Q: The target is a restriction endonuclease type IV Mrr domain-containing protein from Micrococcales, possibly just one domain of it.

Target sequence: MTAPTRTIVVEPARSRFPDDSIESGMLRALGAQLRQELTPASITVDEQTRFEVEGAARDGSVFVQLVGNTGEFKSAHRNRVTANLFKLAWVKQALFPEARLALCITPTVAKAFVPNGWTTVATRDLGVEVLLYDVDSQTLSTLHDGDTSASPGTTPAHRP

Starting minibinder sequence: MSDDIERTEDEDGRITFTVPYRDLSPKLVELFRGYLLEEAGEDAAEKFDSFSDREKDLIMAISFFKESRDEEVDFEEVFEEARSQ

Computed backbone of the complex, before any changes:
Amino acid sequence: MTAPTRTIVVEPARSRFPDDSIESGMLRALGAQLRQELTPASITVDEQTRFEVEGAARDGSVFVQLVGNTGEFKSAHRNRVTANLFKLAWVKQALFPEARLALCITPTVAKAFVPNGWTTVATRDLGVEVLLYDVDSQTLSTLHDGDTSASPGTTPAHRP
Amino acid sequence: MSDDIERTEDEDGRITFTVPYRDLSPKLVELFRGYLLEEAGEDAAEKFDSFSDREKDLIMAISFFKESRDEEVDFEEVFEEARSQ
């Protein structure tokens, strides 16, 4: 009995985000930081299952998803984070085991990542890098510097 | 090692890979089972246990793509879709 195989077709997709959207900014910042050209992609598995990823390197080495919600944090944002984490992990484990996985979020969405919370543990266990995108400065930072439990009452310093 | 993996690229930028089927990690399956237990209850989680590894793979994929679009997931329908494939 031979080992079964899958046929995976990865093709460029048109971005559905305007150039000035938060999500387009996230993708550009990720591409610069990862030194990869990241574009939306459509993935078809065995000519049957088709889905899209919001950013992919052409060689299948990087997959990213973007959660660009702003304003008040809502439970729907946590659900979106959860679904995207599993989507990325599934892509890596089932299709591209050598891929890097990244999830890019806003400060609003970062509230889904509480210390020892399910989302935080799952992110670590599934090997997904989580990057915080500052909409105003258009810069990325790593969420996992262990500072999500900052002391109550501490005001973030304003930069000059 | 990677001798069974083929990669071709056509003029339209389409890249085709042929890769071996891979079992999902026990950790990912365990996390999904926990999620299913919370969202749909013990009977659904036990039914999930009865599926083959390939069926579990498909159940998870269908569920994740629906959830990422904020669609309600009817796990009974997902189970039936996975079984029919």

A: Every structure here, and every gain, loss or lack of change in binding, is a computational estimate rather than a measurement.

Q: Take the starting binder as the baseline. Do Phe17Tyr and Phe32Trp together help or harm its binding?

A: They help, the predictions say. On the binder's second strand, Tyr17 keeps the backbone hydrogen bond to target Ile8 and the contacts with Val10 and Phe96, and now also rests against Ile8. In the first helix, Phe32 only grazed target Phe86, whereas the larger Trp32 sits against it. Fuller hydrophobic contact may outweigh a lost salt bridge between binder Asp70 and target Arg80, though neither substitution can be credited alone. This mutant becomes the baseline.

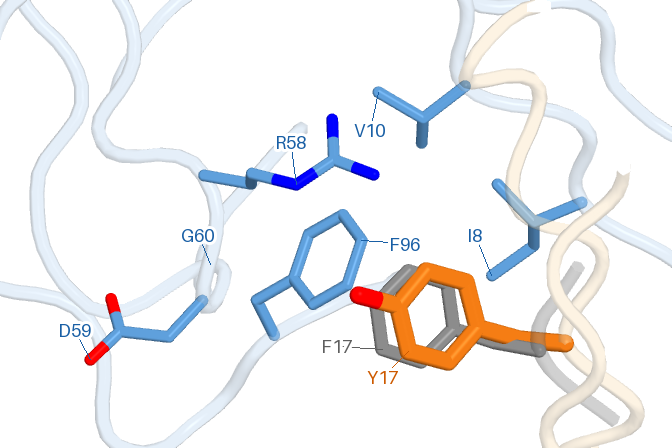
Phe17Tyr near target Ile8, Val10 and Phe96, with the old side chain gray, the new one orange and target residues blue. Each close-up shows one of several predicted models, with close polar atoms joined by dashes; the text counts only contacts that most of the models share.

Q: Imagine a mutant differing from the baseline only by Tyr21Phe and Tyr35Gln. How would its affinity compare?

A: Predicted affinity is roughly unchanged, so the baseline stays. In the loop after the second strand, Phe21 keeps the backbone bond to target Pro4 and lies against Pro4 and Arg6, suggesting the hydroxyl is dispensable. In the first helix, Gln35 still meets target Thr82 but trades Phe86 for Ala83.

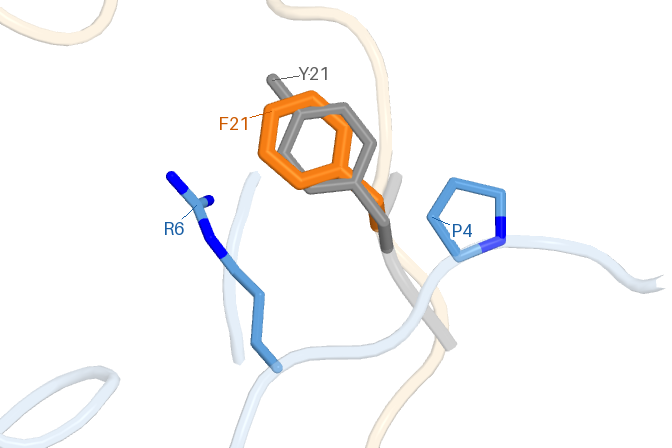
Tyr21Phe beside target Pro4 and Arg6.

Q: Would Arg22Tyr with Trp32Asp tighten or loosen the grip on the target?

A: Loosen it greatly, by prediction, and neither is kept. Binder Arg22, in a loop, lay against target Pro97, and Trp32 against Phe86. The mutant cannot be placed reliably on the target, so its contacts are unknown. A charged aspartate beside a hydrophobic ring is a plausible cause, but Tyr22 may contribute.

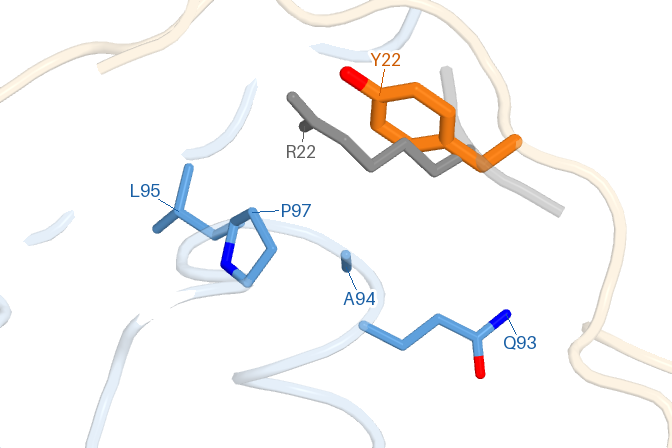
Arg22Tyr near target Gln93, Ala94, Leu95 and Pro97.

Q: Would Ile15Leu with Tyr21Leu be a step backward?

A: Yes, modelled binding worsens, and the baseline holds. On the second strand, Leu15 keeps its backbone bond to target Val10 but loses isoleucine's contact with Arg58. Leu21 retains target Pro4 and Arg6, while binder Leu24, Leu31 and Phe65 lose touch with target Ala94, Phe86 and Arg50, respectively. Either substitution could be unsettling the fit.

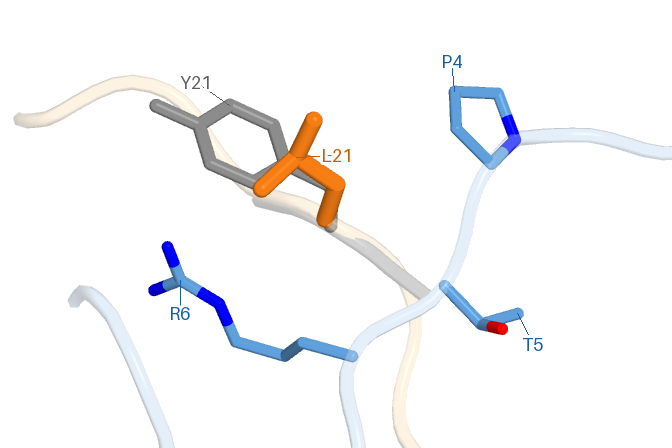
Tyr21Leu beside target Pro4, Thr5 and Arg6.

Q: Tell me plainly whether Gly13Ile with Arg22Met helps or harms.

A: The pair does great harm to predicted binding and is dropped. Met22 still meets target Pro97, and Ile13, like the glycine, only brushes the target. However, binder Glu9 loses its salt bridge to target Arg58, and binder Leu24 leaves target Ala94. Glycine may permit a backbone shape at the start of the second strand that isoleucine resists, though losing the arginine's charge could also matter.

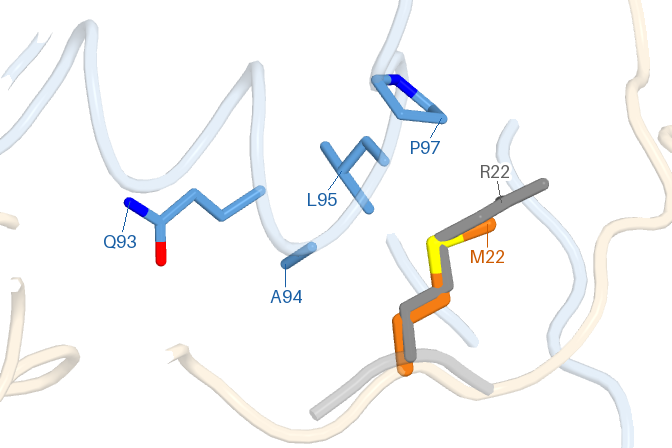
Arg22Met near target Gln93, Ala94, Leu95 and Pro97.

Q: How would affinity compare with Leu31Ile alone?

A: It is predicted to be lower, so leucine stays. From the first helix, Ile31 keeps target Phe86, Ala122 and Leu126 and even adds Trp118, while binder Leu24 loses target Ala94. The contacts hardly explain the decline, though isoleucine's branch near the backbone may suit the helix less well.

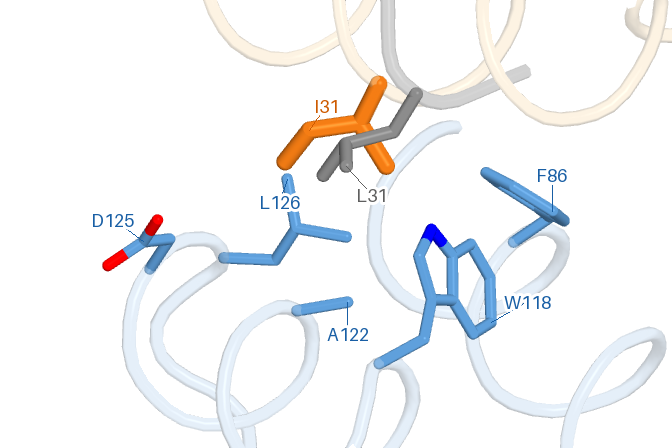
Leu31Ile among target Phe86, Trp118, Ala122 and Leu126.

Q: Does Asp12Gly tighten or loosen the grip?

A: Probably neither, according to the model, and it is not adopted. Both residues, in the turn between the binder's strands, only skim target Pro12, so there seems little to lose.

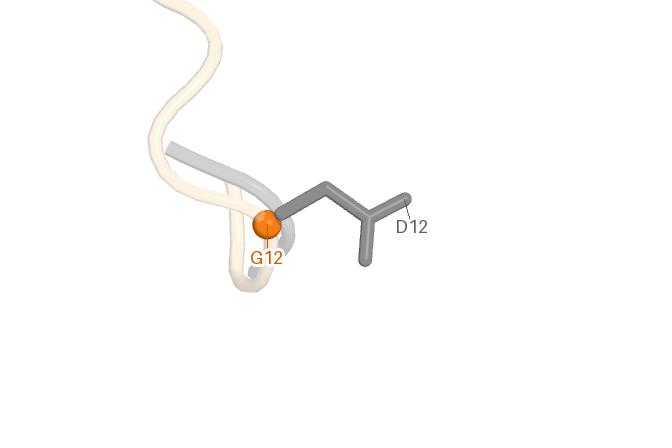
Asp12Gly, with no target residue close enough to be drawn.

Q: Would Arg7Gln with Tyr21Val set the binder back?

A: Yes, computed binding weakens, and both are left behind. On the first strand, Gln7 loses arginine's faint contact with target Arg58. Val21 keeps the backbone bond to target Pro4, but its side chain exchanges Arg6 for Thr5. Valine may be too short to cover the arginine as a ring does, although its effect is not isolated.

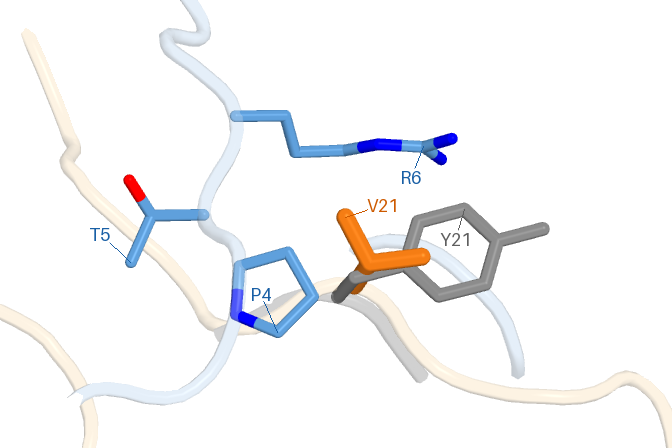
Tyr21Val beside target Pro4, Thr5 and Arg6.

Q: Do Glu9Ala and Tyr21Gln help or harm?

A: They harm predicted binding, so the baseline stands. Alanine cannot make the salt bridge from the binder's first strand to target Arg58. Gln21 still reaches target Pro4 and Arg6, but without a flat aromatic face. Binder Ala61 also loses target Trp90, and binder Asp3 approaches the like-charged target Glu98. Either substitution could be responsible.

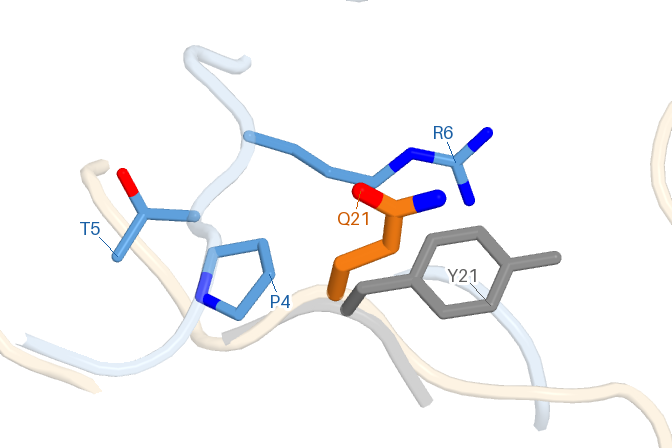
Tyr21Gln beside target Pro4, Thr5 and Arg6.

Q: Picture the baseline with Tyr21Trp and Ile62Gln. How would its affinity compare?

A: Higher affinity is predicted, and this becomes the baseline. Trp21 keeps the same partners, target Pro4 and Arg6. In the third helix, Gln62 only grazes target Thr49, as isoleucine did, and binder Asp57 loses a hydrogen bond to target Trp90. These contacts do not explain the gain. A broad ring against proline and arginine would fit the results at position 21, but every mutant there carries a second substitution.

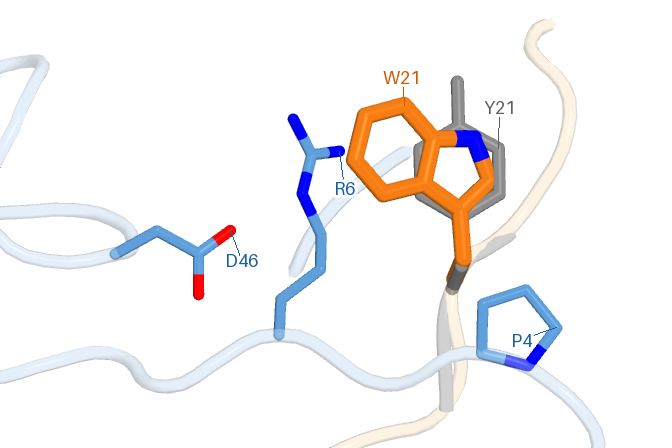
Tyr21Trp near target Pro4, Arg6 and Asp46.

Q: Would Phe64Ile tighten or loosen the grip?

A: Tighten it greatly, in the prediction, making this the new baseline. In the third helix, Phe64 lay against target Phe86, Lys87 and Trp90. Ile64 gives up Trp90, but the neighboring binder Phe65 now reaches target Thr49, Lys87 and Trp90. The smaller side chain apparently lets its neighbor settle in, which seems to outweigh a lost hydrogen bond between binder Gln85 and target Gln48.

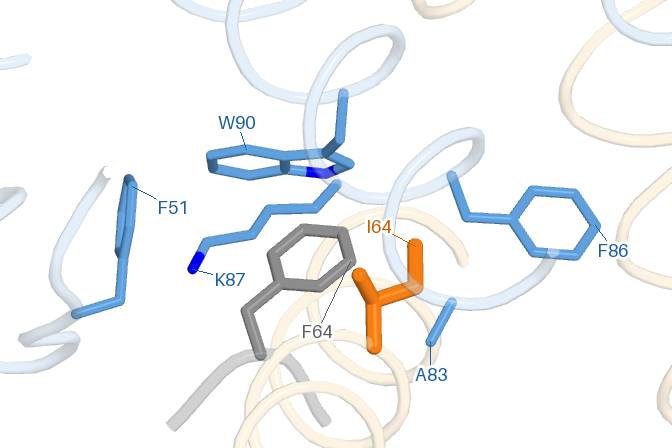
Phe64Ile among target Phe51, Ala83, Phe86, Lys87 and Trp90.

Q: Would Ile64Val with Ser68Lys be a step backward?

A: Yes, a large one in the model, and neither is kept. Val64 still meets target Phe86 and Lys87. One helical turn along, Ser68 rested against target Lys87, but Lys68 finds no lasting partner. Repulsion between the lysines is a reasonable guess, and valine may also fill its space less well.

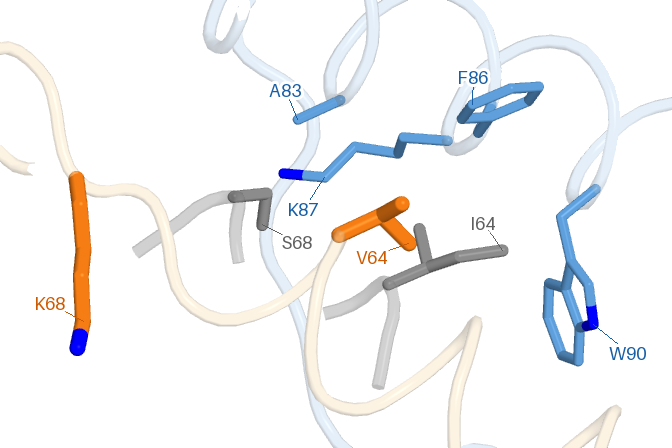
Ile64Val and Ser68Lys near target Ala83, Phe86, Lys87 and Trp90.

Q: Plainly, do Leu24Val and Lys27Leu help or harm?

A: They harm predicted binding severely and are discarded. In the loop before the first helix, the shorter Val24 keeps target Gln93 and Ala94 but no longer reaches Trp90. Within that helix, Leu27 touches target Asp125 but cannot form lysine's salt bridge. Binder Ser68 also loses target Lys87. Lost hydrophobic reach and lost charge pairing may both count.

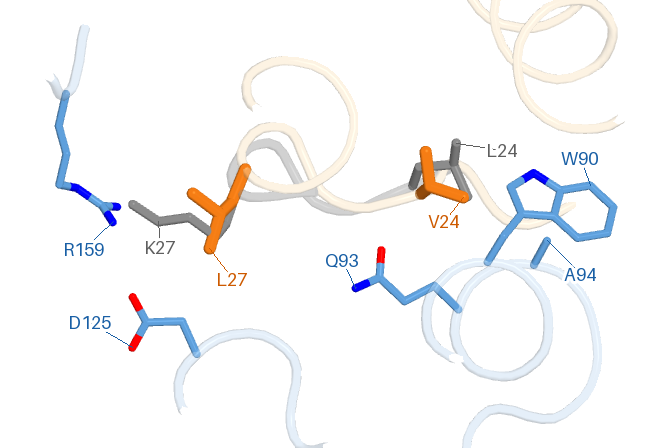
Leu24Val and Lys27Leu near target Trp90, Gln93, Ala94 and Asp125.

Q: Suppose the only differences are Arg7Ser and Ser25Arg. What happens to affinity?

A: Expected affinity is much lower, so the baseline remains. Ser7 loses a marginal contact with target Arg58. Just before the first helix, Arg25 keeps the backbone hydrogen bond to target Gln93 but loses the one from serine's side chain. Binder Gly13, Tyr17 and Phe65 also lose interactions with target Arg58, Ile8 and Thr49, respectively. A small polar residue may fit position 25 better, though the pair cannot be separated.

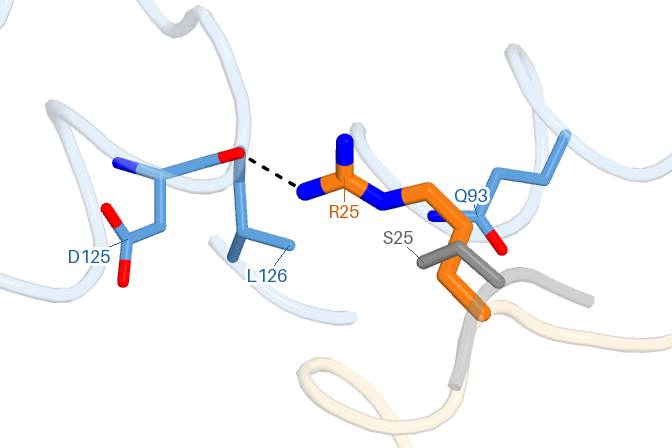
Ser25Arg near target Gln93, Asp125 and Leu126.

Q: Does Asp57Ile tighten the grip or loosen it?

A: It loosens the modelled grip greatly, so aspartate stays. From the third helix, Asp57 forms a salt bridge with target Arg6 and touches Trp90. Ile57 keeps Trp90 and gains a backbone hydrogen bond to it, but the bridge is gone, as are binder Gly13's bond to target Arg58 and binder Phe65's contact with target Thr49. The negative charge appears to be worth more here than a hydrophobic side chain.

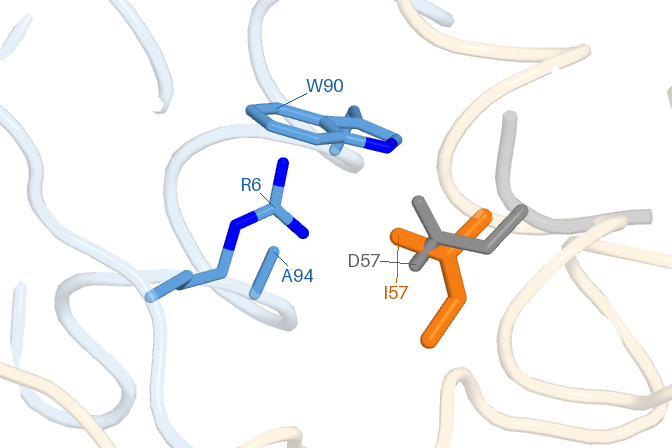
Asp57Ile beside target Arg6, Trp90 and Ala94.

Q: Would Asp3Ala be a step backward?

A: No, the prediction is more like standing still, and the baseline is unchanged. Neither residue, near the binder's N-terminus, holds a lasting contact with the target. A hydrogen bond that binder Gln62 makes to target Thr49 in the current baseline disappears, at no evident cost.

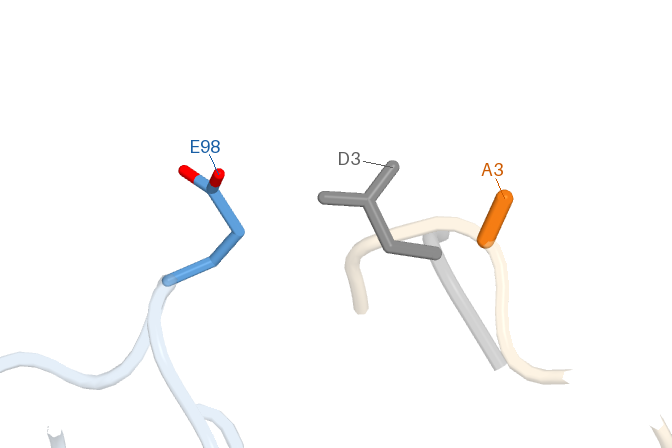
Asp3Ala near target Glu98.

Q: Does Leu28Met help or harm?

A: It harms computed binding and is not kept. In the first helix, Met28 retains target Ala89, Gln93 and Leu126 but swaps Phe86 for Trp90. Binder Lys27 loses its salt bridge to target Asp125, and binder Gly13 its bond to target Arg58. Branched leucine may fill this hydrophobic site better than flexible methionine.

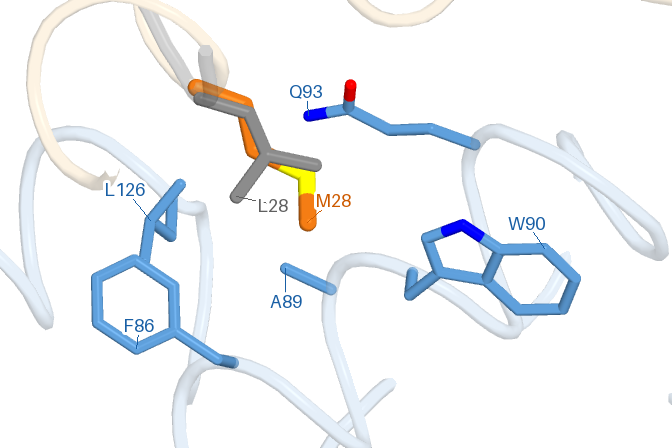
Leu28Met among target Phe86, Ala89, Trp90, Gln93 and Leu126.

Q: Imagine the baseline with only Asp70Gly. How would affinity compare?

A: Predicted affinity is comparable, so it is not carried forward. In the loop after the third helix, Asp70 now only brushes target Arg80, so glycine seems to sacrifice little. Binder Gln85 regains its hydrogen bond to target Gln48 without evident benefit.

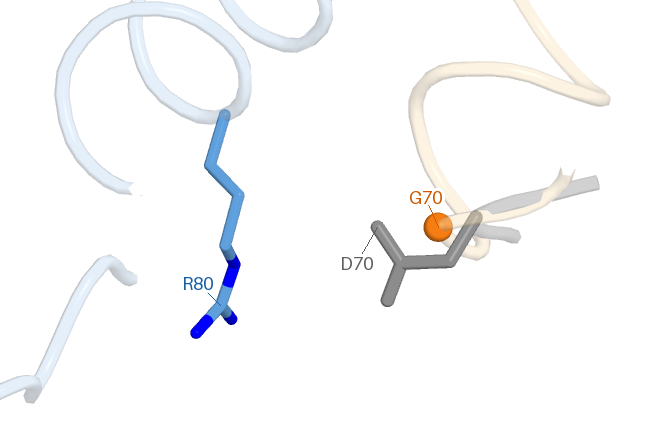
Asp70Gly near target Arg80.

Q: Which design comes out best overall?

A: The one carrying Phe17Tyr, Tyr21Trp, Phe32Trp, Ile62Gln and Phe64Ile. It is predicted to bind far better than the starting binder, with a confidently modelled interface.

Its sequence: MSDDIERTEDEDGRITYTVPWRDLSPKLVELWRGYLLEEAGEDAAEKFDSFSDREKDLIMAQSIFKESRDEEVDFEEVFEEARSQ

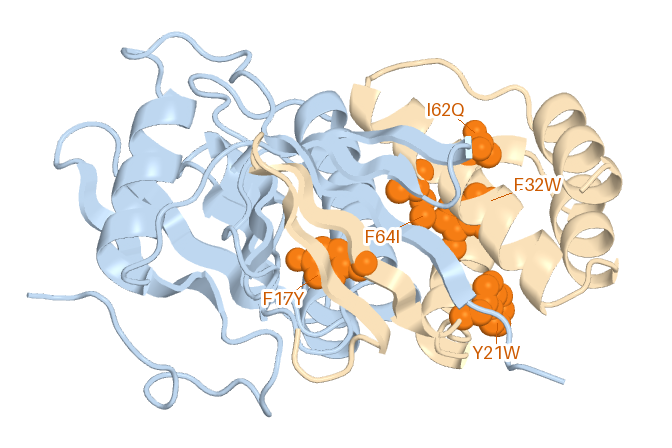
The final complex, with the target pale blue, the binder pale orange and side chains that differ from the start as orange spheres.

Q: What does this target want from a binder?

A: The predictions favor strand pairing alongside a closely fitted hydrophobic surface. Binder residues 15, 17, 19 and 21 make backbone hydrogen bonds to target Val10, Ile8, Arg6 and Pro4, with aromatic side chains apparently suiting 17 and 21. Binder Leu24, Leu28, Leu31, Trp32, Ile64 and Phe65 cover the target's helical face around Phe86, Trp90 and Leu126. Shape seems to matter more than bulk there: single substitutions favor leucine at 28 and 31, and isoleucine over phenylalanine at 64.

Among polar contacts, the best support is for binder Asp57 opposite target Arg6. Paired substitutions suggest, less firmly, keeping binder Glu9, Ser25 and Lys27 opposite target Arg58, Gln93 and Asp125, along with binder Gly13, Ile15 and Arg22. Binder positions 3, 12 and 70 appear tolerant. The predictions argue against removing the charge at 57 and, more tentatively, against nonaromatic residues at 21, a shorter side chain at 24, an acid at 32 or a positive charge at 68 facing target Lys87.